Mutating a nanobody against a DUF2147 domain-containing protein

The target was a DUF2147 domain-containing protein from Pseudomonadota: MKISLKSISVGVALSTLSVAAMAADPIVGTWQTYEDNQPKAQVQISQTGSTFTGKIVAGNTEKAKSFVGKTVLTGVKAQGNGKYAGKAKDPRWGFGLGANISVSGSTLTLSVPVKGSQTWKKIK

The starting nanobody, numbered sequentially rather than by an antibody scheme, was: QVQLVESGGGLVQPGGSLRLSCAASGFTFSDFLMTWVRQAPGKGPEWIATISDEGHISYADSTKGRFTISRDNAKNTLYLQMTSLKPEDTALYYCARVRFLVIDDDPFKYRGPGTQVTVSS

Structure prediction before any mutation:
């Protein structure tokens, strides 16, 4: 009496898990600032978790170079559709003001209600 | 036209006190950040304190604990209460309407002529 067990070939498909390169958030990068249509400082925006921070990393002038390492954007969070909210601060004192940020392509618009706005251009 | 006029300076002995005032006109005072800056002879301007339109305050380390900034929006007036004055506090003191997020240009462009404070024994 032969009991024939059909072999079930479980084909182990070696699926290589391709980790797709996730594009960085559009706000992440180095941005050129302008005052009176002159390039002044370069701000690097980086992400830690869900929060973005902006720091001066270079200056086009000696005055702007003196602020390298200072934070000018803090507590920034995405709101969707290229919009962000957080705090903008002058590198000379320790508090920030509520600010809205809009990113479209290589253009960043920083707006502080009543106080004004700036347009920054992405360098890298 | 922005106008800022400081008063209350003078000669005082070390350890003394002064209250500076800054009368503002030509703009909506309550909408702006205001600051005190001082300049000693032969030195660059030194930031002292800033007060926001919402009452947030920041002080320079050199004057922290001795100087108090305040504002009265009903009187369009900025104040600096100075205590425990030292000879090193001798300077021209001026108030300024802040230019927000101006890193390289002068954030204190809109300023008064200043009031002299002299601390001498």
């Amino acid at each position: 009496m032969k009991i024939s067990l059909k072999s079930i070939s479980v084909g182990v498909a070696l699926s290589t898990l391709s980790v797709a390169a996730m594009a960085a958030d559009p706000i992440v990068g180095t941005w050129q600032t302008y005052e009176d249509n002159q390039p002044k400082a370069q701000v690097q925006i980086s992400q830690t978790g869900s929060t973005f921070t902006g720091k001066i990393v270079a200056g086009n002038t000696e005055k702007a170079k003196s602020f390298v390492g200072k934070t000018v954007l803090t507590g920034v969070k995405a709101q969707g559709n290229g919009k962000y909210a957080g705090k903008a601060k002058d590198p000379r004192w320790g508090f920030g003001l509520g600010a809205n940020i809009s990113v479209s392509g290589s253009t960043l618009t920083l707006s502080v209600p009543v106080k004004g706005s700036q347009t920054w251009k992405k360098i890298k | 036209q922005v106008q800022l006029v400081e008063s209350g300076g003078g000669l005082v002995q070390p350890g003394g006190s002064l209250r500076l005032s800054c009368a503002a006109s030509g703009f909506t005072f309550s909408d702006f950040l205001m600051t005190w800056v001082r300049q000693a002879p032969g030195k660059g301007p030194e930031w002292i304190a800033t007060i926001s339109d919402e009452g947030h305050i920041s002080y320079a380390d050199s004057t922290k604990g001795r100087f108090t900034i305040s504002r009265d929006n009903a009187k369009n007036t900025l104040y600096l209460q100075m205590t425990s004055l030292k000879p090193e506090d001798t300077a021209l003191y001026y108030c300024a309407r802040v230019r927000f997020l101006v890193i390289d240009d002068d954030p204190f462009k809109y300023r008064g002529p200043g009031t002299q404070v002299t601390v001498s024994s």

All structures and effects on binding here are a prediction model's presumably reasonable guesses, and none was measured.

The first mutant had leucine in place of Ile57, a CDR2 residue that only grazed the target's Phe95. Predicted binding was about the same. Leucine was just as peripheral, so the change in branching probably mattered little. The starting design remained the incumbent, the best so far and the parent of the next mutant.

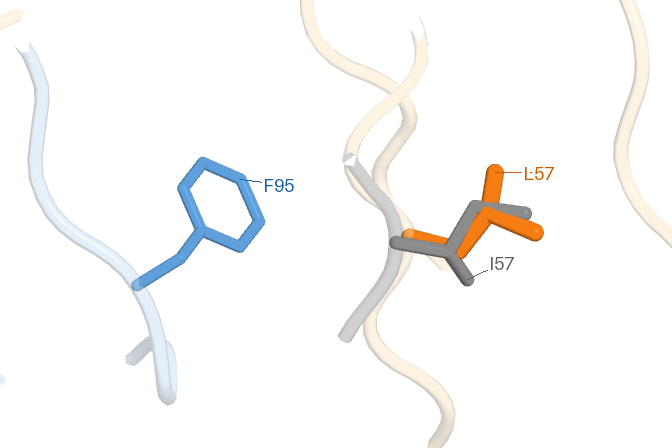
Leucine (orange) in place of Ile57 (gray), with the target's Phe95 (blue). Dashes in these pictures mark polar contacts in a single prediction; some don't hold up in repeat predictions, and the text doesn't count them.

Next came tyrosine in place of Ser58 in CDR2, with histidine in place of Leu101 and tyrosine in place of Ile103 in CDR3. Ser58 had touched target Phe95, Leu101 had met target Leu110 and Gln118, and the Ile103 side chain had nestled among target Ile56, Ala64, Phe67 and Pro91. The set was predicted to be tolerated, without gain, and was not kept. In a shifted pose, Tyr58 still met Phe95, His101 made only glancing contacts, and Tyr103 retained much of the hydrophobic patch while hydrogen bonding to the Ala64 backbone. Gains and losses may have cancelled.

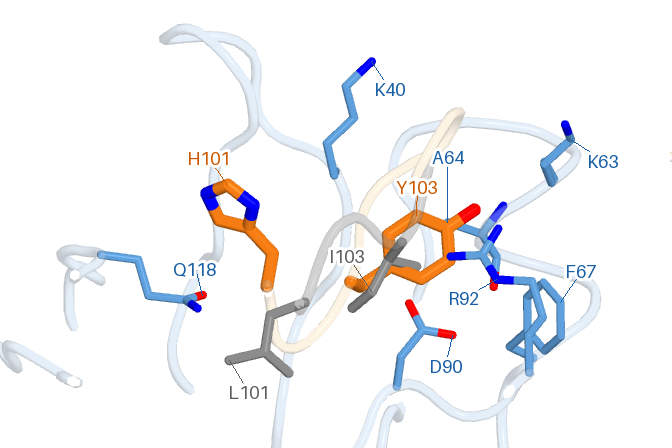
Tyrosine in place of Ile103 and histidine in place of Leu101, with target Lys40, Ala64, Phe67, Asp90, Arg92 and Gln118.

Another mutant combined isoleucine in place of Asp31 in CDR1 with leucine in place of His56 and methionine in place of Ser58 in CDR2. Asp31 had contacted target Val114 and Lys115, and the other two target Phe95. Predicted affinity was lower. Those contacts survived, and Met58 even reached target Trp93, so the contacts did not explain the decline.

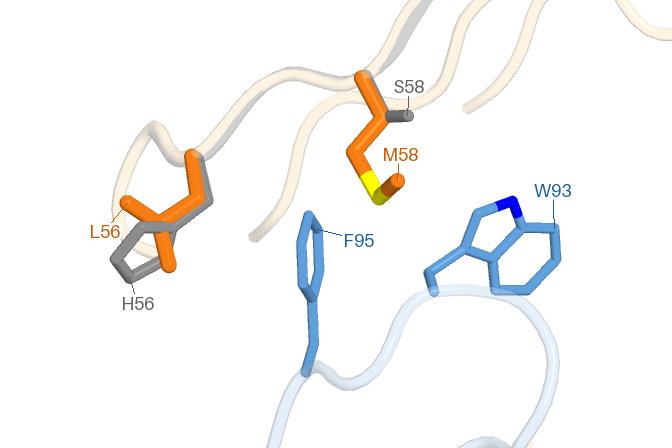
Methionine in place of Ser58 and leucine in place of His56, with target Trp93 and Phe95 and the old binder superimposed on the new pose.

Proline was then tried in place of Leu33, a CDR1 residue lying against target Phe95, Leu97 and Lys115. The mutant was predicted to bind about as well, and the incumbent stayed. Proline kept only Leu97, but binder Phe32 picked up Lys115 while binder Trp47 and Val98 met Phe95, perhaps compensating.

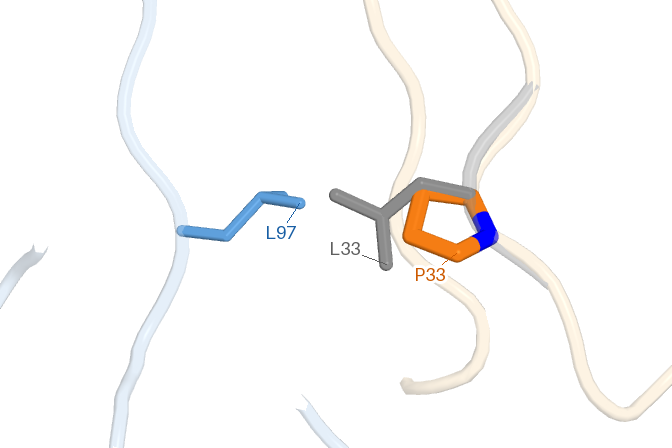
Proline in place of Leu33, with target Leu97 and the old binder superimposed on the new pose.

Phenylalanine in place of Ser52 in CDR2 came with tyrosine in place of Phe100 and glutamine in place of Asp105 in CDR3. Ser52 had touched target Phe95, and Phe100 had covered target Ala88, Leu97 and Val112. Asp105 had paired with target Lys40, close to the acidic Glu35 and Asp36. Together the mutations were predicted to be damaging. The pose moved: Phe52 met Leu97, Gln105 hydrogen bonded to Asp36, and Tyr100 left Ala88 and Leu97. A hydroxyl may suit that hydrophobic patch poorly, though no mutation was isolated.

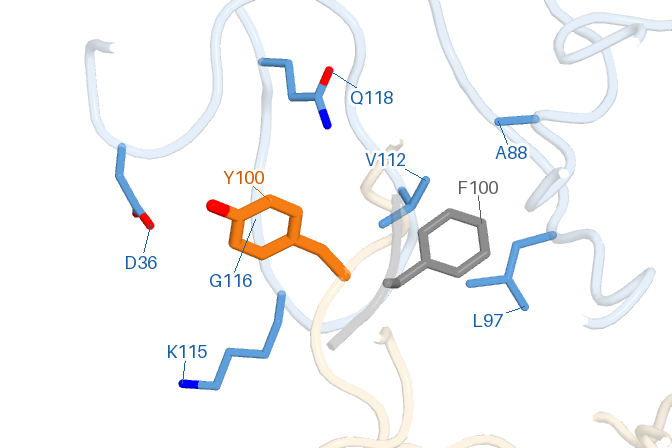
Tyrosine in place of Phe100, with target Ala88, Leu97, Val112 and Gly116.

Arginine in place of Asp53 reversed a CDR2 charge that had formed a salt bridge with target Lys115. Predicted binding was weaker. Arg53 hydrogen bonded to the backbone of target Pro113, and binder Asp31 took over the bridge. A long, positive side chain so near the lysine was plausibly unwelcome.

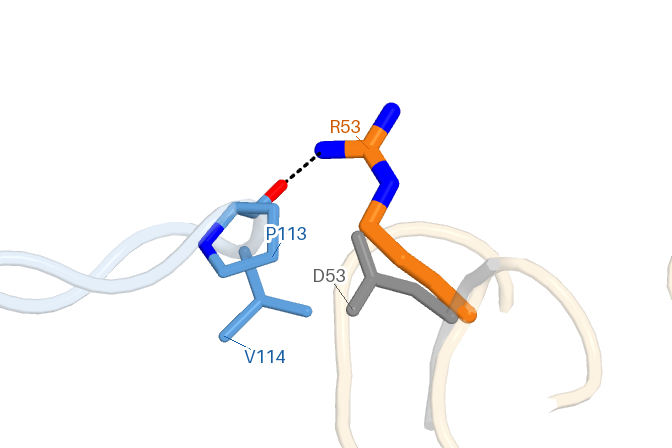
Arginine in place of Asp53, with target Pro113 and Val114 and the old binder superimposed on the new pose.

In CDR3, methionine went in place of Val98, which had rested against target Trp93. This mutant was predicted to bind worse. Methionine reached target Phe95 instead, and binder Leu33 lost Phe95, suggesting that the longer side chain disturbed its neighbors' fit.

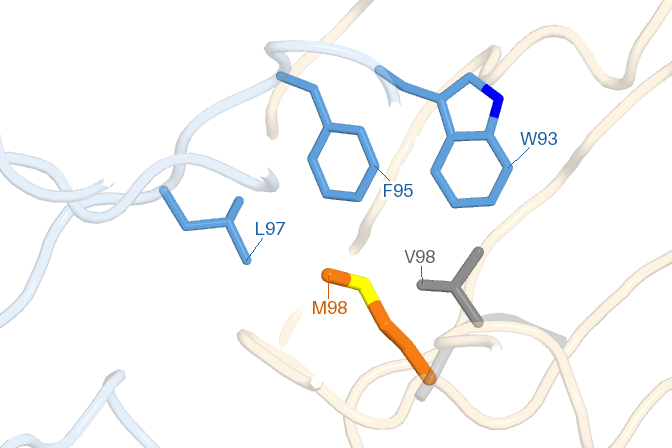
Methionine in place of Val98, with target Trp93, Phe95 and Leu97.

Valine in place of Phe100 changed the residue covering Ala88, Leu97 and Val112 on the target's strands. Predicted affinity came out lower. Valine kept Leu97 and Val112 and made a backbone hydrogen bond to target Gln118, but lost Ala88. It was probably too small to span the patch.

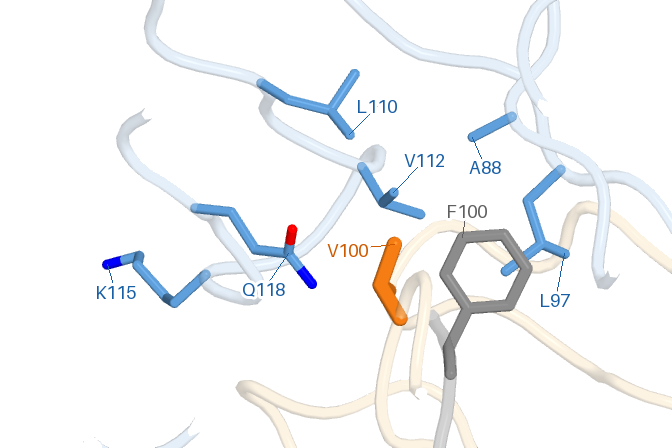
Valine in place of Phe100, with target Ala88, Leu97, Val112 and Gln118.

Aspartate was also tried in place of Phe100, over the same patch. Predicted binding was far weaker. No reliable arrangement of the complex emerged, so there were no contacts to read. Stripping water from a carboxylate to set it against hydrocarbon is costly, which was the likely problem.

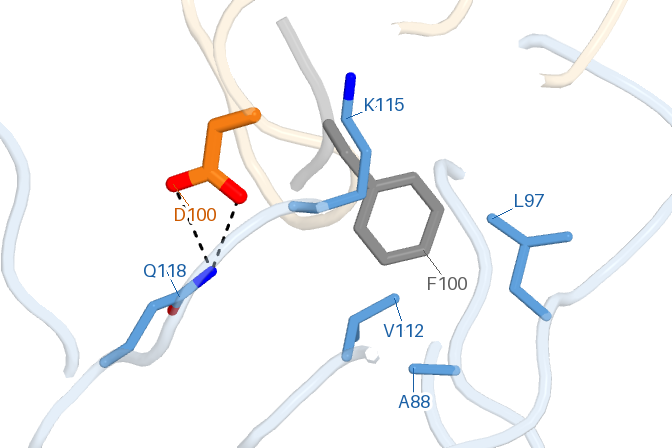
Aspartate in place of Phe100, with target Ala88, Leu97 and Val112.

The next mutant had arginine in place of Val102, a CDR3 residue whose contact was a backbone hydrogen bond to target Arg92. The mutation was predicted to be advantageous, and this mutant became the incumbent. Arg102 kept that bond, lay along target Glu35 and formed a salt bridge with target Asp36. A positive side chain apparently made use of an acidic stretch that valine had left alone.

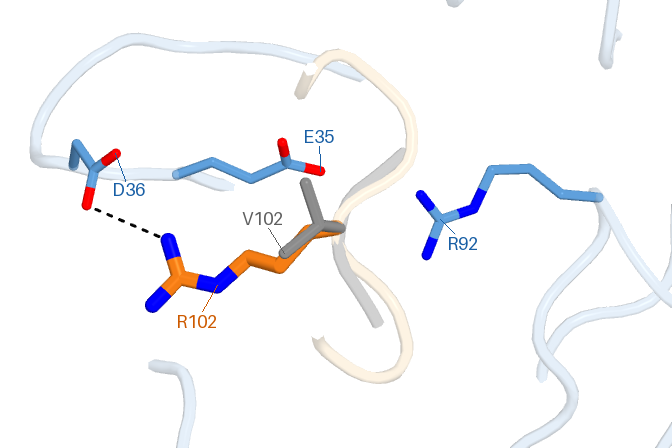
Arginine in place of Val102, with target Glu35, Asp36 and Arg92.

On that background, leucine went in place of Ser52, which now only brushed target Phe95 and Leu97. Predicted affinity was much higher, and Leu52 was carried forward with Arg102. Leucine settled against Leu97, probably covering hydrophobic surface that serine could scarcely reach. Arg102 moved to target Ser117 and Gln118, and both its salt bridge and that of binder Asp53 disappeared, so neither seemed essential.

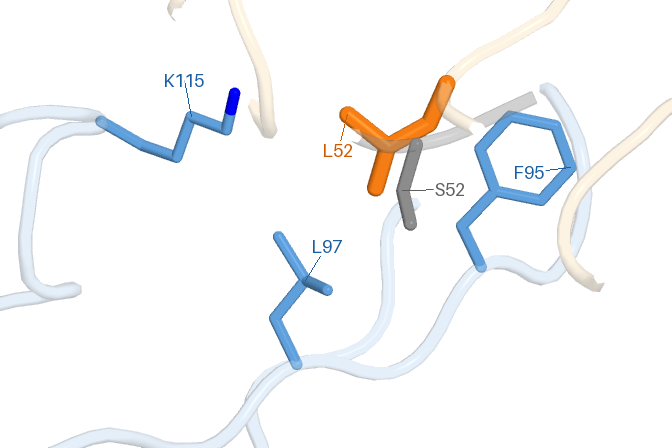
Leucine in place of Ser52, with target Phe95, Leu97 and Lys115.

Tyrosine in place of Phe32 in CDR1 was combined with valine in place of His56 and glutamate in place of Arg102. Phe32 had skimmed target Lys115, His56 had leaned on target Phe95, and Arg102 had contacted target Glu35, Arg92, Ser117 and Gln118. The mutant was predicted to bind worse than the incumbent. Tyr32 engaged Lys115 and Val56 kept Phe95, but Glu102 lost Ser117 and Gln118 and put a negative charge beside Glu35. Repulsion was a plausible cause, although it was not tested alone.

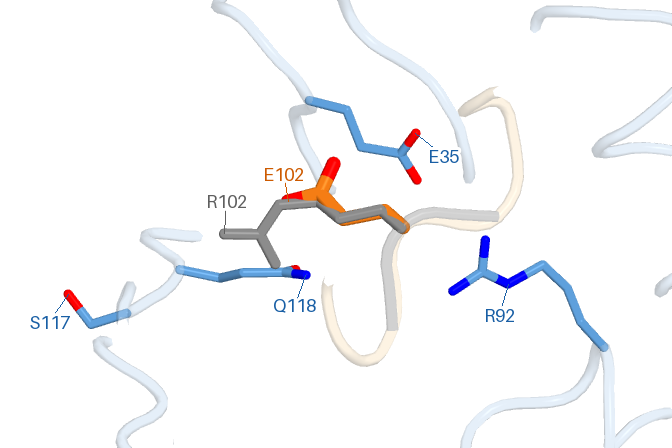
Glutamate in place of Arg102, with target Glu35, Arg92, Ser117 and Gln118.

A CDR3 mutant carried tyrosine in place of Val98 and lysine in place of both Arg102 and Ile103. Val98 had touched target Trp93, Arg102 had lain along target Glu35 and Gln118, and Ile103 had sat against target Ala64, Phe67 and Pro91. The combination was predicted to be severely damaging. Tyr98 hydrogen bonded to target Asp90, and Lys102 and Lys103 formed salt bridges with target Asp36 and Glu35, respectively, but Lys103 gave up Ala64 and Pro91. The new polar bonds may not have repaid the cost of bringing charge to a hydrophobic site, and bulk at binder position 98 could also have contributed.

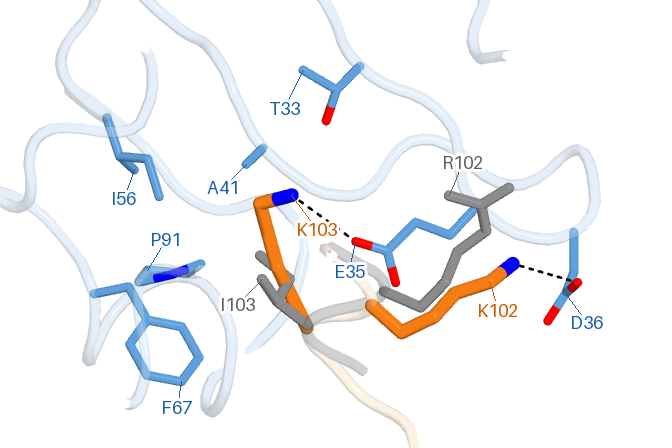
Lysine in place of Ile103 and Arg102, with target Glu35, Asp36, Ala41, Phe67 and Pro91.

Then came isoleucine in place of Leu33, glycine in place of Arg99 in CDR3, and tyrosine in place of Phe100. Leu33 had touched target Trp93 and Phe95, Arg99 had bonded to target Asp36 and Arg92, and Phe100 had filled the patch around target Ala88, Leu97 and Val112. Predicted affinity was far lower. The binder shifted, with Ile33 meeting target Lys115 instead of the aromatic rings, Gly99 making no lasting contact and Tyr100 keeping only Leu97 and Val112. Reduced hydrophobic contact, a lost salt bridge and a floppier loop could each have played a part.

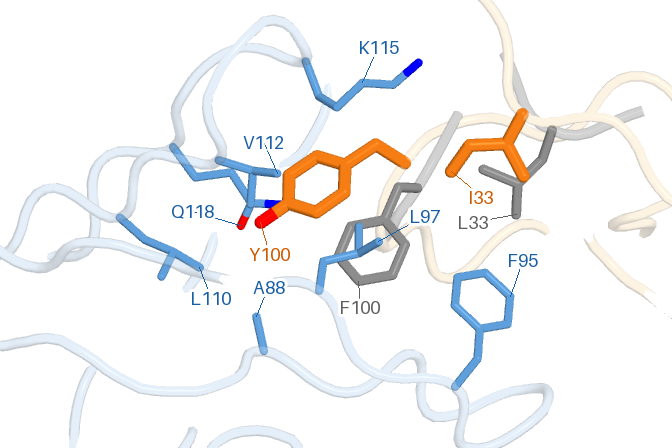
Tyrosine in place of Phe100 and isoleucine in place of Leu33, with target Ala88, Phe95, Leu97, Val112 and Lys115.

Glutamate in place of Gly55 and alanine in place of Ser58, both in CDR2, were tried with leucine in place of Phe108 in CDR3. In the incumbent, only Ser58 of these had steady target contacts, with Trp93 and Phe95. Predicted binding was stronger, and all three mutations were kept. Ala58 met the same rings, while Glu55 and Leu108 found no consistent partner. A methyl group may suit that aromatic surface better than a hydroxyl, but the contacts did not settle which mutation helped.

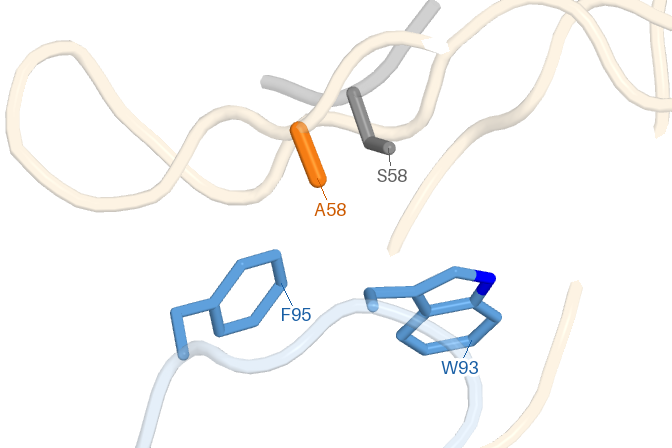
Alanine in place of Ser58, with target Trp93 and Phe95.

That mutant, carrying Leu52, Glu55, Ala58, Arg102 and Leu108, was the best overall. It had a confidently modelled interface and was predicted to bind far better than the start.

Its sequence was: QVQLVESGGGLVQPGGSLRLSCAASGFTFSDFLMTWVRQAPGKGPEWIATILDEEHIAYADSTKGRFTISRDNAKNTLYLQMTSLKPEDTALYYCARVRFLRIDDDPLKYRGPGTQVTVSS

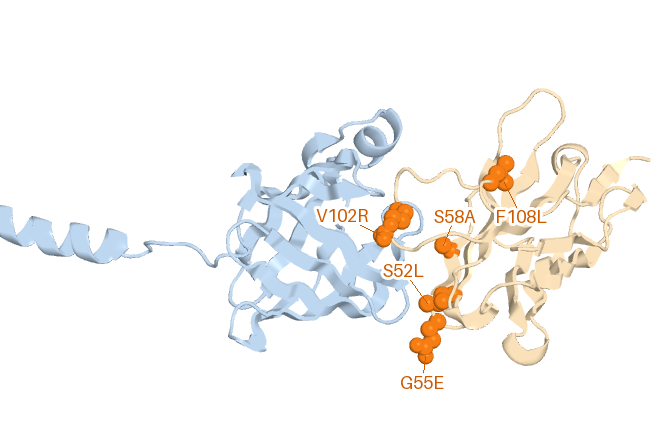
The final complex, with the target pale blue, the binder pale orange and side chains that differ from the start as orange spheres.

The predictions favored a binder that covered the target's hydrophobic patches with well-sized nonpolar side chains. In CDR3, that meant phenylalanine at 100 over target Ala88, Leu97 and Val112, and isoleucine at 103 against target Ala64, Phe67 and Pro91, where tyrosine was tolerated in one combination. Binder Leu33, Trp47, Thr50, His56, Ala58 and a compact Val98 surrounded target Trp93 and Phe95. Leucine at 52, against target Leu97, gave the largest predicted gain from a single mutation.

Around those patches, the predictions favored complementary charge: binder arginines at 99 and 102 near target Glu35 and Asp36, with the unmutated Asp104 paired to target Lys40. They argued against a small or charged residue at binder position 100, a longer one at 98 and arginine at 53. On the weaker evidence of combined mutations, they also disfavored tyrosine at 100, glutamate at 102 and lysine at 103.